Client: The target is an ArnR1-like winged helix-turn-helix domain-containing protein from Thermoprotei.

Target sequence: MWVLSSAVQVLLNRIKAPTEYEDDVVSKALILLAEKKLTRRQKEVLLKIYEIGSYKSMTGLARKIAKELDIPLSTAKWYLKEFRDMMLLRGGTAEEKGVKCSLTPAGIIIAKYLKKVM

Starting minibinder: MSEREKIKEILFAKYKESPDFRKLFQRLNGISPDASDEEIKERFDDMSDSQLRLLLELAEIIQ

The two are predicted to dock like this:
């Protein structure tokens, strides 16, 4: 174990992503957007996507959501399209070859918040 | 000039002037922090009107 000064410890803390969301005005704005724009059902679906993580395709993710929430596939596709339109979901399309379908960093910030308060 | 073009002008100016808006944009779009001005403009061109208005709403909240 090193004998470390306070300055070295501060530097090590700076290497980690230091204030991505809790004191961040950007994270607060995203949370306000989520409270204004998302229904209870949309919040539940967003959390489910967060639990799944990523998927090879948007259609595959929709099938998994439909099965896990016992809802029609068309309804699951509608939720995912809404999240994509809100820039909370990306990837998993032919135009984004090699990019798995997953929440954007903004979507992850919102999902982490929702997990705390729901 | 159209409303869409006015919004894109506002958003590009905000992108150049506001570190917080750059961070917001990256979190929504996954674009590299090293993206060129041309890449940013192309990304705005690919957005729907509703997405541009959403960005504008978020930029106003950040202010």
């Amino acid at each position: 174990m090193w004998v470390l000064s306070s300055a070295v410890q501060v530097l090590l803390n700076r290497i980690k992503a230091p204030t991505e969301y809790e004191d961040d005005v950007v994270s607060k704005a995203l949370i306000l957007l989520a409270e204004k724009k998302l229904t209870r059902r949309q919040k539940e679906v967003l959390l489910k996507i967060y639990e799944i993580g990523s998927y090879k395709s948007m259609t595959g993710l929709a099938r998994k959501i439909a099965k896990e929430l016992d809802i029609p596939l068309s309804t699951a596709k509608w939720y995912l399209k809404e999240f994509r339109d809100m820039m909370l979901l990306r990837g998993g399309t032919a135009e984004e070859k090699g990019v798995k379908c997953s929440l954007t960093p903004a979507g992850i910030i919102i999902a982490k918040y929702l997990k705390k308060v729901m | 000039m159209s409303e869409r073009e006015k919004i894109k002008e506002i958003l590009f100016a905000k992108y150049k002037e506001s570190p917080d808006f750059r961070k917001l944009f990256q979190r929504l779009n996954g674009i590299s922090p090293d993206a060129s001005d041309e890449e940013i403009k192309e990304r705005f061109d690919d957005m729907s009107d509703s997405q541009l208005r959403l960005l504008l709403e978020l930029a106003e909240i950040i202010q």

Consultant: Every structure and binding effect here is predicted by computation, with nothing measured in a laboratory.

Client: The first round mutates the binder's second helix, where Asp20 grazes the target's Val25 and Val26, and Leu24 rests on its Val26 and Leu30. Hypothetically, would D20N with L24M make binding worse or better?

Consultant: Far worse, by prediction, so the starting design remains our reference. Met24 keeps the same partners and Asn20 only skims the surface, but the binder's Arg27 loses its bonds to the target's Asp24 and Ser27. Flexible methionine may seat the helix less well, though the two mutations cannot be separated.

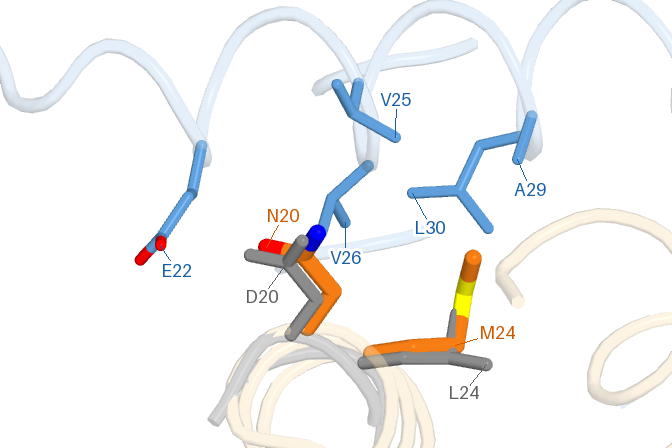
L24M and D20N beside the target's Glu22, Val25, Val26 and Leu30, with old side chains gray, new ones orange and target residues blue. Dashes in these pictures mark polar contacts in a single prediction; the text counts only contacts that most of the models share.

Client: Do K23H and I61V sacrifice binding strength? Lys23 lies on the target's Val26 and forms a salt bridge with its Asp24, while Ile61, in the binder's fourth helix, touches the target's Ala29.

Consultant: Yes, predicted strength falls. Val61 still reaches that alanine, but His23, shorter and mostly uncharged, makes no bridge and hardly meets the target. The binder's Arg27 also loses contacts, so that edge probably loosens.

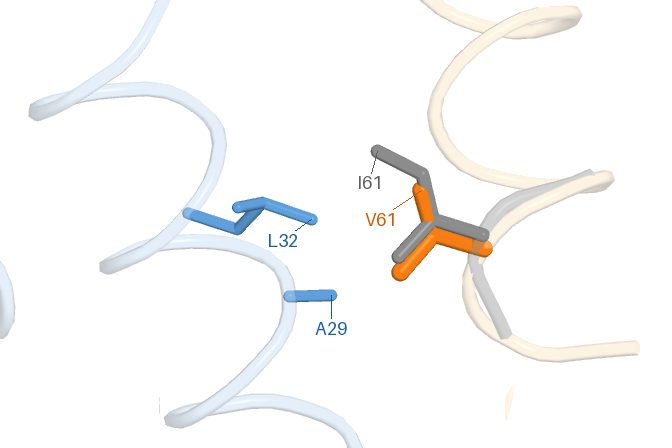
I61V near the target's Ala29 and Leu32.

Client: What is your verdict on L28I with L54V: help, hindrance or neither? Leu28 touches the target's Met87 and Ala106, and Leu54 its Leu33, Met86 and Met87.

Consultant: Neither, in the prediction, and the reference stays. Ile28 lets go of the target's Ala106 and Val54 of its Leu33. Both remain nonpolar and against its Met87, which the binder's Met47 now joins, perhaps compensating.

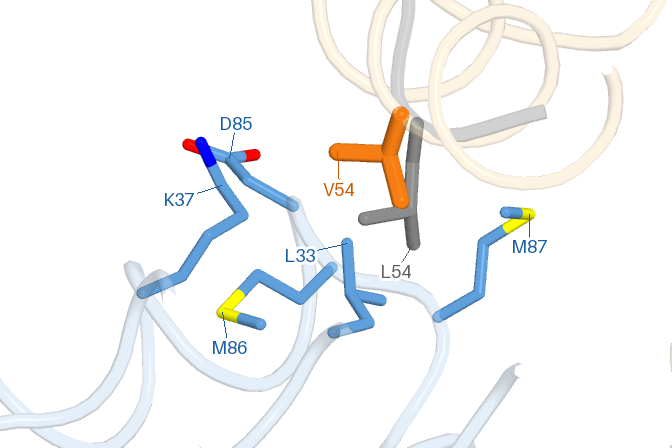
L54V among the target's Leu33, Met86 and Met87.

Client: Leu55 leans on the target's Met87, and Glu57 forms salt bridges with its Lys36 and Lys37. Would L55S with E57M make binding worse or better?

Consultant: Far worse, as modelled. Little Ser55 scarcely reaches the methionine, and Met57 lies against the target's Lys37 with no charge to offer. Losing either the nonpolar cover or the charge pairing could explain it.

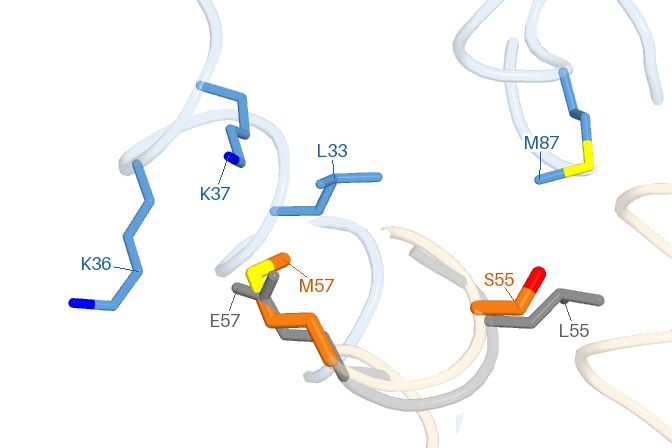
E57M and L55S with the target's Lys36, Lys37 and Met87.

Client: Does E57D with I62M cost strength? Glu57 has those two bridges, and Ile62 touches the target's Val25.

Consultant: Yes, the predicted loss is large. Asp57 bridges only to the target's Lys37, while Met62 spreads over its Val25, Val26 and Ala29. Aspartate may be too short to serve both lysines, and the wider contact does not rescue the pair.

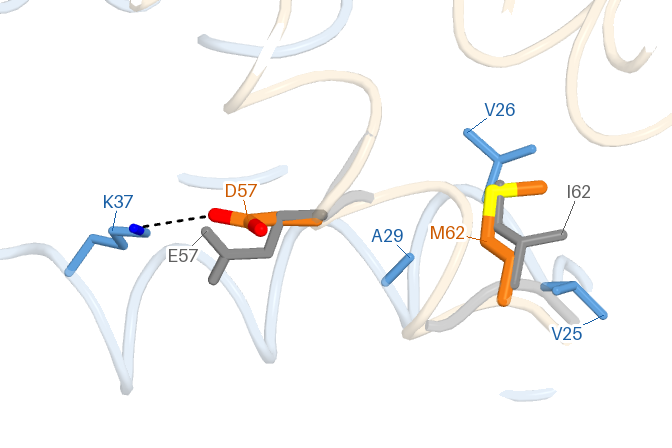
I62M and E57D with the target's Val25, Val26, Ala29 and Lys37.

Client: How do you judge L54Y with L58E? Leu54 sits against the target's Leu33, Met86 and Met87, and Leu58 covers its Ala29, Leu30 and Leu33.

Consultant: A major predicted hindrance. No reliable binding arrangement emerges, so new contacts are unknown. Glutamate would bring a charge onto a greasy patch, and tyrosine might crowd its neighbours.

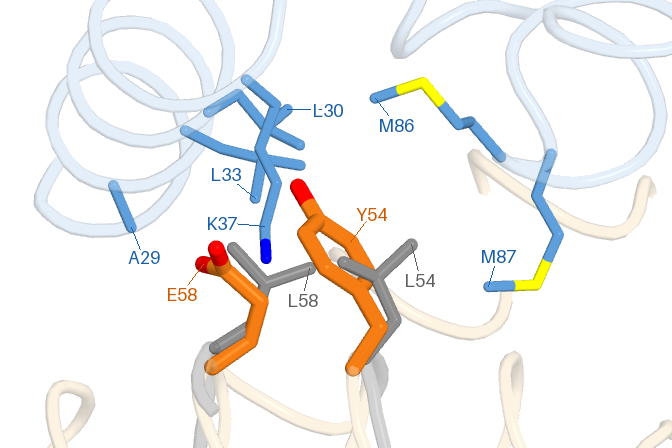
L54Y and L58E overlaid on the earlier pose, near the target's Leu30, Leu33 and Met87.

Client: Would D20N with I62Y weaken or strengthen binding? Asp20 brushes the target's Val25 and Val26, and Ile62 rests on the first of these.

Consultant: The prediction is much weaker binding. Both new residues touch the target's Val25, and Tyr62 adds a hydrogen bond to its backbone and contact with Ala29. Yet both salt bridges to the target's Asp24 disappear. The ring may shift the binder, although D20N has now featured in two poor results.

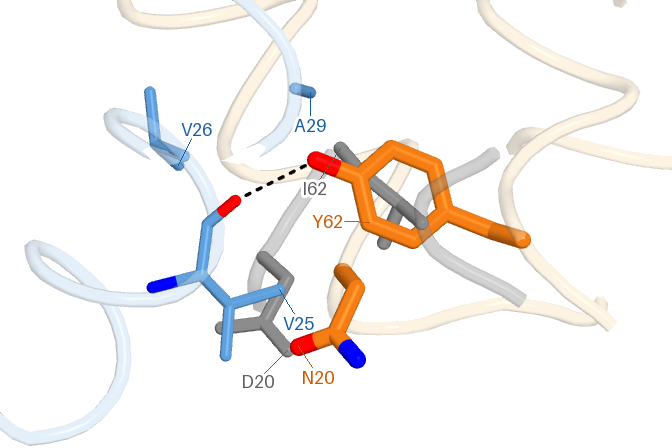
I62Y and D20N beside the target's Val25, Val26 and Ala29.

Client: Do E57K and L58R give up strength? Glu57 pairs with the target's Lys36 and Lys37, and Leu58 meets its Ala29, Leu30 and Leu33.

Consultant: Yes, a great deal by prediction, and the binder's placement becomes uncertain. Lys57 would face like charges, and Arg58 would put a charge on nonpolar surface.

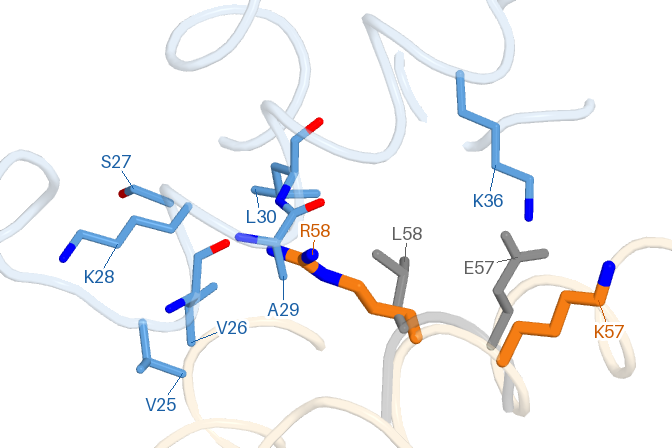
L58R and E57K overlaid on the earlier pose, near the target's Ala29, Leu30 and Lys36.

Client: Arg27 bonds to the target's Asp24 and Ser27, lies across its Val26, Pro105, Ala106 and Ile109, and shares a backbone hydrogen bond with that alanine. Leu28 touches the target's Met87 and Ala106. Do R27D and L28M help, hinder or neither?

Consultant: Neither, really: predicted binding is similar, so the reference stands. Asp27 keeps the backbone bond and contact with the target's Pro105 and Ala106, while Met28 additionally reaches its Leu30. Arginine's side-chain bonds seem dispensable, unless the methionine offsets their loss.

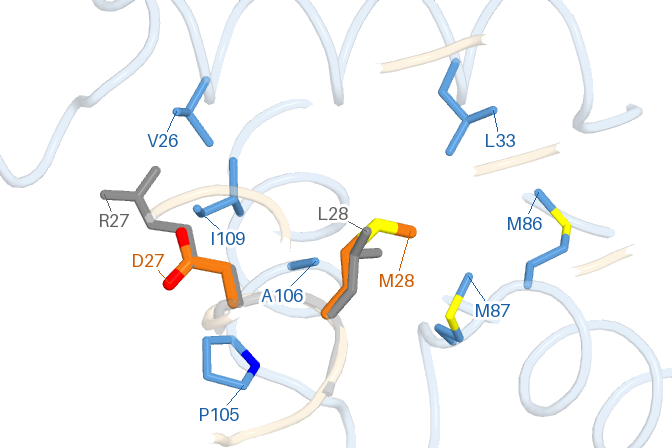
R27D and L28M near the target's Met87, Pro105 and Ala106.

Client: Would binding be worse or better with L55Y and L58A? Leu55 touches the target's Met87, and Leu58 its Ala29, Leu30 and Leu33.

Consultant: Far worse in the model, with no dependable docking position. Tyrosine may be too bulky, or alanine may leave a gap that nothing else makes up for.

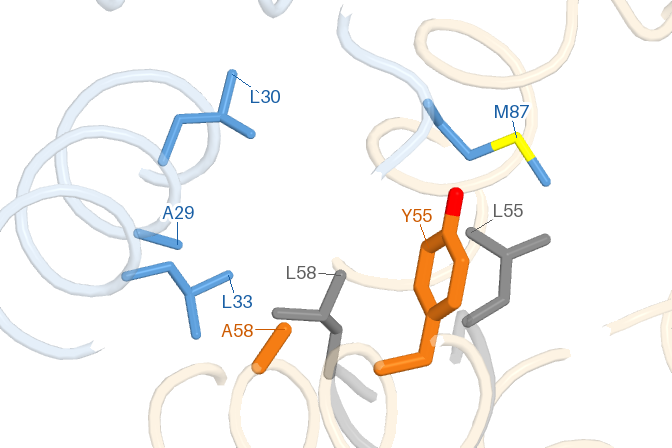
L58A and L55Y near the target's Ala29, Leu30, Leu33 and Met87.

Client: Do R27A and N29G sacrifice strength? Arg27 has that network around the target's Asp24 and Ala106, while Asn29, in a binder loop, grazes the target's Met87 and Arg90.

Consultant: No, predicted strength improves, and this becomes the reference. Ala27 keeps just the packing and backbone bond with the target's Ala106, and Gly29 only brushes its Arg90. The binder's Met47 gains the target's Met87, while its Lys23 loses the salt bridge. A small residue may nestle in more easily, or glycine may relax the turn after the helix.

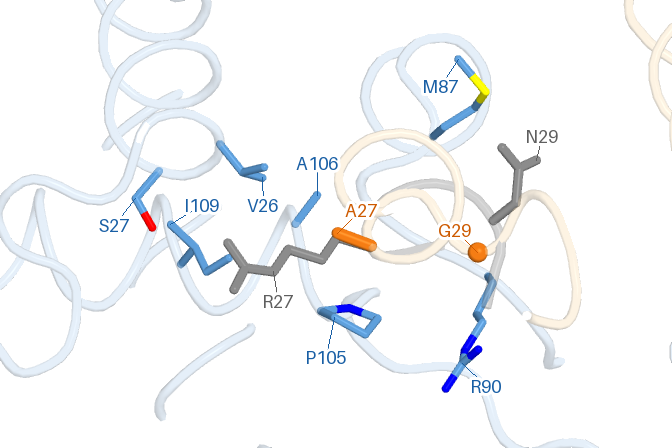
R27A and N29G near the target's Arg90, Pro105 and Ala106.

Client: What is your verdict on L28A with L54E in that new reference? Leu28 touches the target's Met87 and Ala106, and Leu54 its Leu33 and Met86.

Consultant: A severe predicted hindrance, leaving no trustworthy picture of the complex. Trimming one leucine and swapping the other for a charge probably strips too much nonpolar surface from the centre.

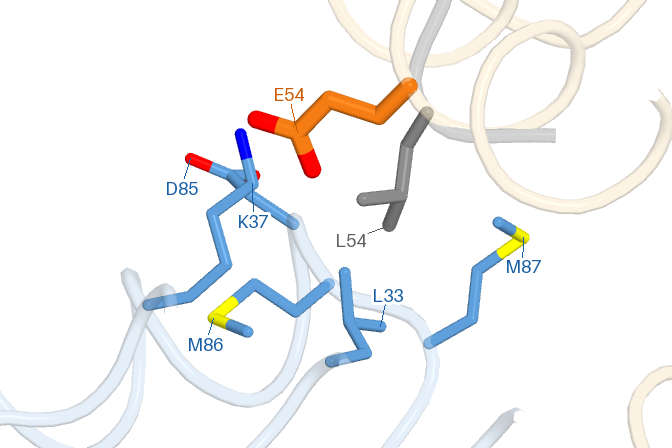
L54E overlaid on the earlier pose, near the target's Leu33, Met86 and Met87.

Client: Leu24 sits on the target's Val26 and Leu30, and the binder's terminal Gln63 has no lasting contact. Would L24F with Q63R worsen or improve binding?

Consultant: It is predicted to worsen greatly, again without a convincing arrangement. I suspect the ring is too large, since position 24 lies within the interface, but the arginine cannot be excluded.

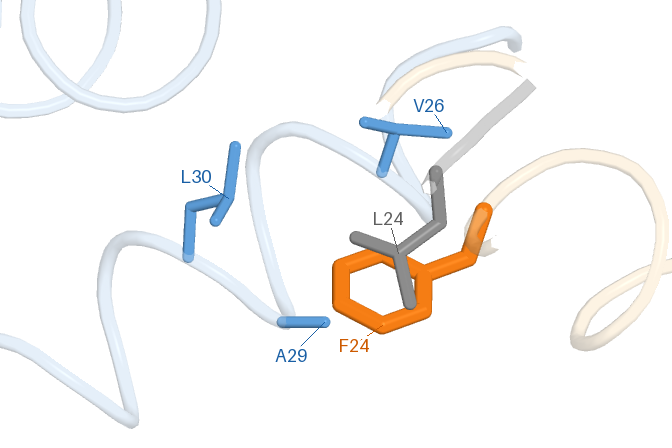
L24F beside the target's Val26, Ala29 and Leu30.

Client: Is strength lost with A27F and Q51S? Ala27 holds the target's Ala106 through packing and the backbone bond, and Gln51 lies on its Met87.

Consultant: Yes, predicted strength drops sharply. Phe27 spreads across the target's Val26, Pro105, Ala106 and Ile109 but lacks the backbone bond. Ser51 trades its packing for a hydrogen bond to the backbone of the target's Asp85. The binder's Leu24 and Leu28 lose contacts too, suggesting the ring props the helix away.

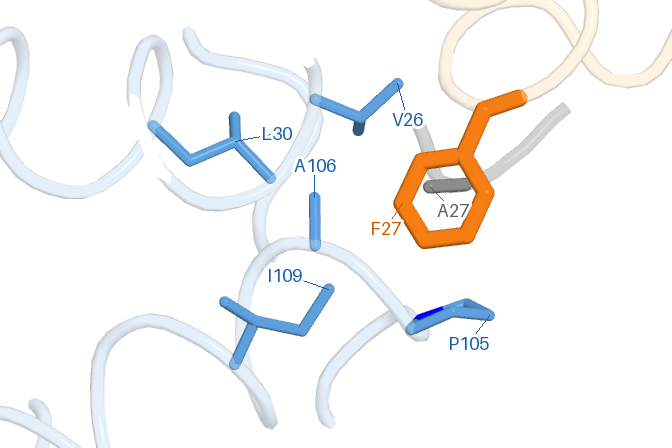
A27F with the target's Val26, Pro105, Ala106 and Ile109.

Client: Are K23E and I62G a help, a hindrance or neither? Lys23 now only skims the target's Val26, and Ile62 covers its Val25 and Ala29.

Consultant: A predicted hindrance. Glu23 settles on the target's Val26 but approaches its negative Asp24, and Gly62 hardly touches anything. Repulsion and lost packing are both plausible causes.

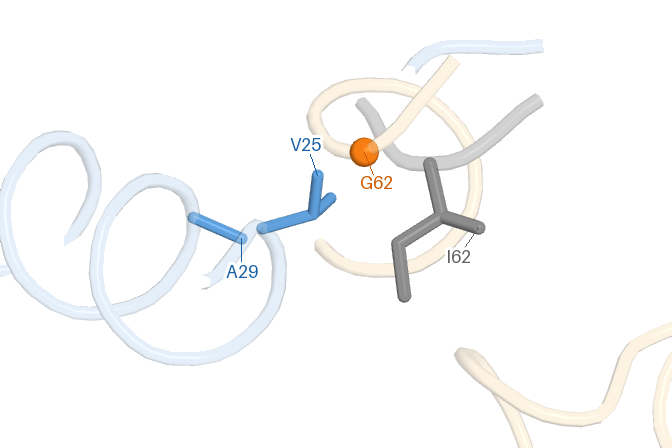
I62G near the target's Val25 and Ala29.

Client: Would A27E with L28I make binding worse or better? Both current residues touch the target's Ala106, Ala27 with its backbone bond, and Leu28 also meets the target's Met87.

Consultant: Far worse, the prediction says. Ile28 keeps both partners and adds the target's Leu30, but Glu27 loses the backbone bond and only grazes the surface. Isoleucine was tolerated in an earlier pair, so I suspect glutamate. Aspartate was tolerated too, so the lost bond is a likelier cause than charge alone.

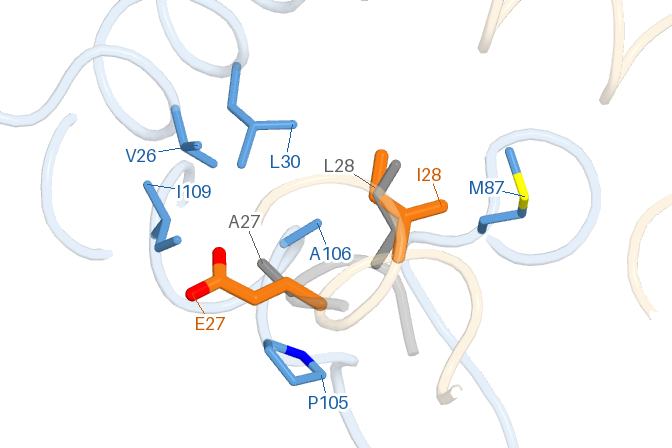
L28I and A27E near the target's Leu30, Met87, Pro105 and Ala106.

Client: Do L28F and L58G sacrifice strength? Leu28 touches the target's Met87 and Ala106, and Leu58 now rests on its Ala29 and Leu33.

Consultant: No, modelled strength improves, and both mutations enter the reference. Phe28 contacts the target's Leu30, Met87, Leu88 and Ala106. Gly58 scarcely touches its Leu33, but the binder's Ile61 now packs there. The ring probably fills the nonpolar hollow better, and glycine may make room for it, though neither mutation appears alone.

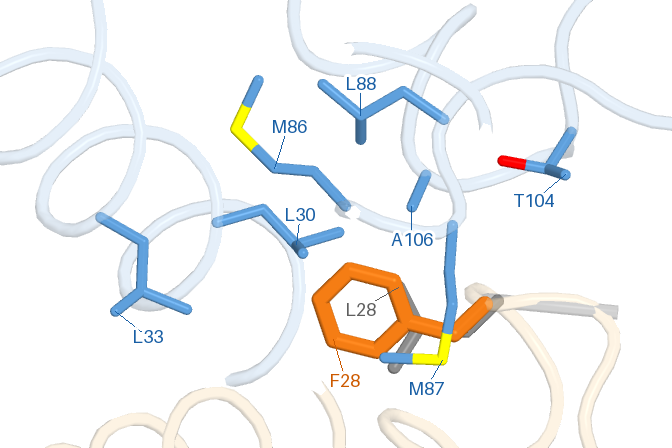
L28F among the target's Leu30, Met87, Leu88 and Ala106.

Client: What is your verdict on D20F with F28Y? Asp20 now rests on the target's Val25, and Phe28 meets its Leu30, Met87, Leu88 and Ala106.

Consultant: Neither help nor hindrance, by prediction, so the reference is unchanged. Both new residues keep their predecessors' partners. The hollow apparently accepts either ring, with no evident gain from the hydroxyl.

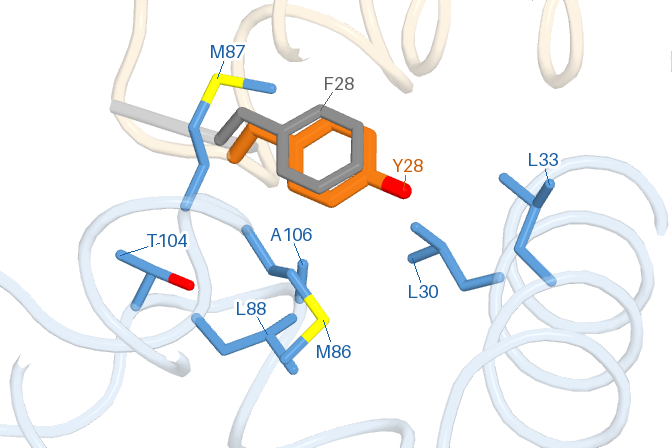
F28Y among the target's Leu30, Met87, Leu88 and Ala106.

Client: Which design comes out best, and what does this target want?

Consultant: The best carries R27A, L28F, N29G and L58G. It is predicted to bind better than the start, with a confidently modelled interface.

Final sequence: MSEREKIKEILFAKYKESPDFRKLFQAFGGISPDASDEEIKERFDDMSDSQLRLLLEGAEIIQ

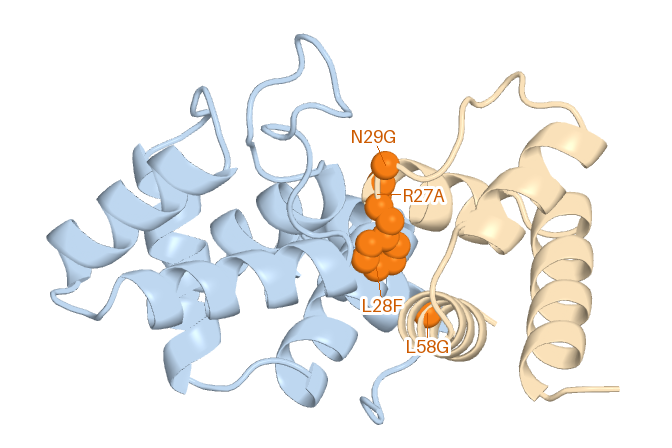
The whole final complex, with the target pale blue, the binder pale orange and the changed side chains as orange spheres.

Consultant: The predictions favor a nonpolar centre held by the binder's second and fourth helices. They favor an aromatic ring at binder position 28, against the target's Leu30, Met87, Leu88 and Ala106, alongside glycine at 58. At 27 they favor alanine that keeps the backbone bond to the target's Ala106, paired with glycine at 29.

Around these, the favored design keeps Leu24 on the target's Val26 and Leu30, Leu54 on its Leu33 and Met86, and Met47, Gln51 and Leu55 on its Met87. The binder's Ile61 and Ile62 cover the target's Ala29 and Val25. Glutamate at 57 reaches both of the target's lysines, Lys36 and Lys37, whereas salt bridges to its Asp24 appear optional.

Since every mutation came in a pair, the cautions are inferences. The predictions argue against charges at binder positions 54 and 58, rings at 24, 27, 55 and 62, glutamate at 23 or 27, and shortening, neutralising or reversing the charge of Glu57.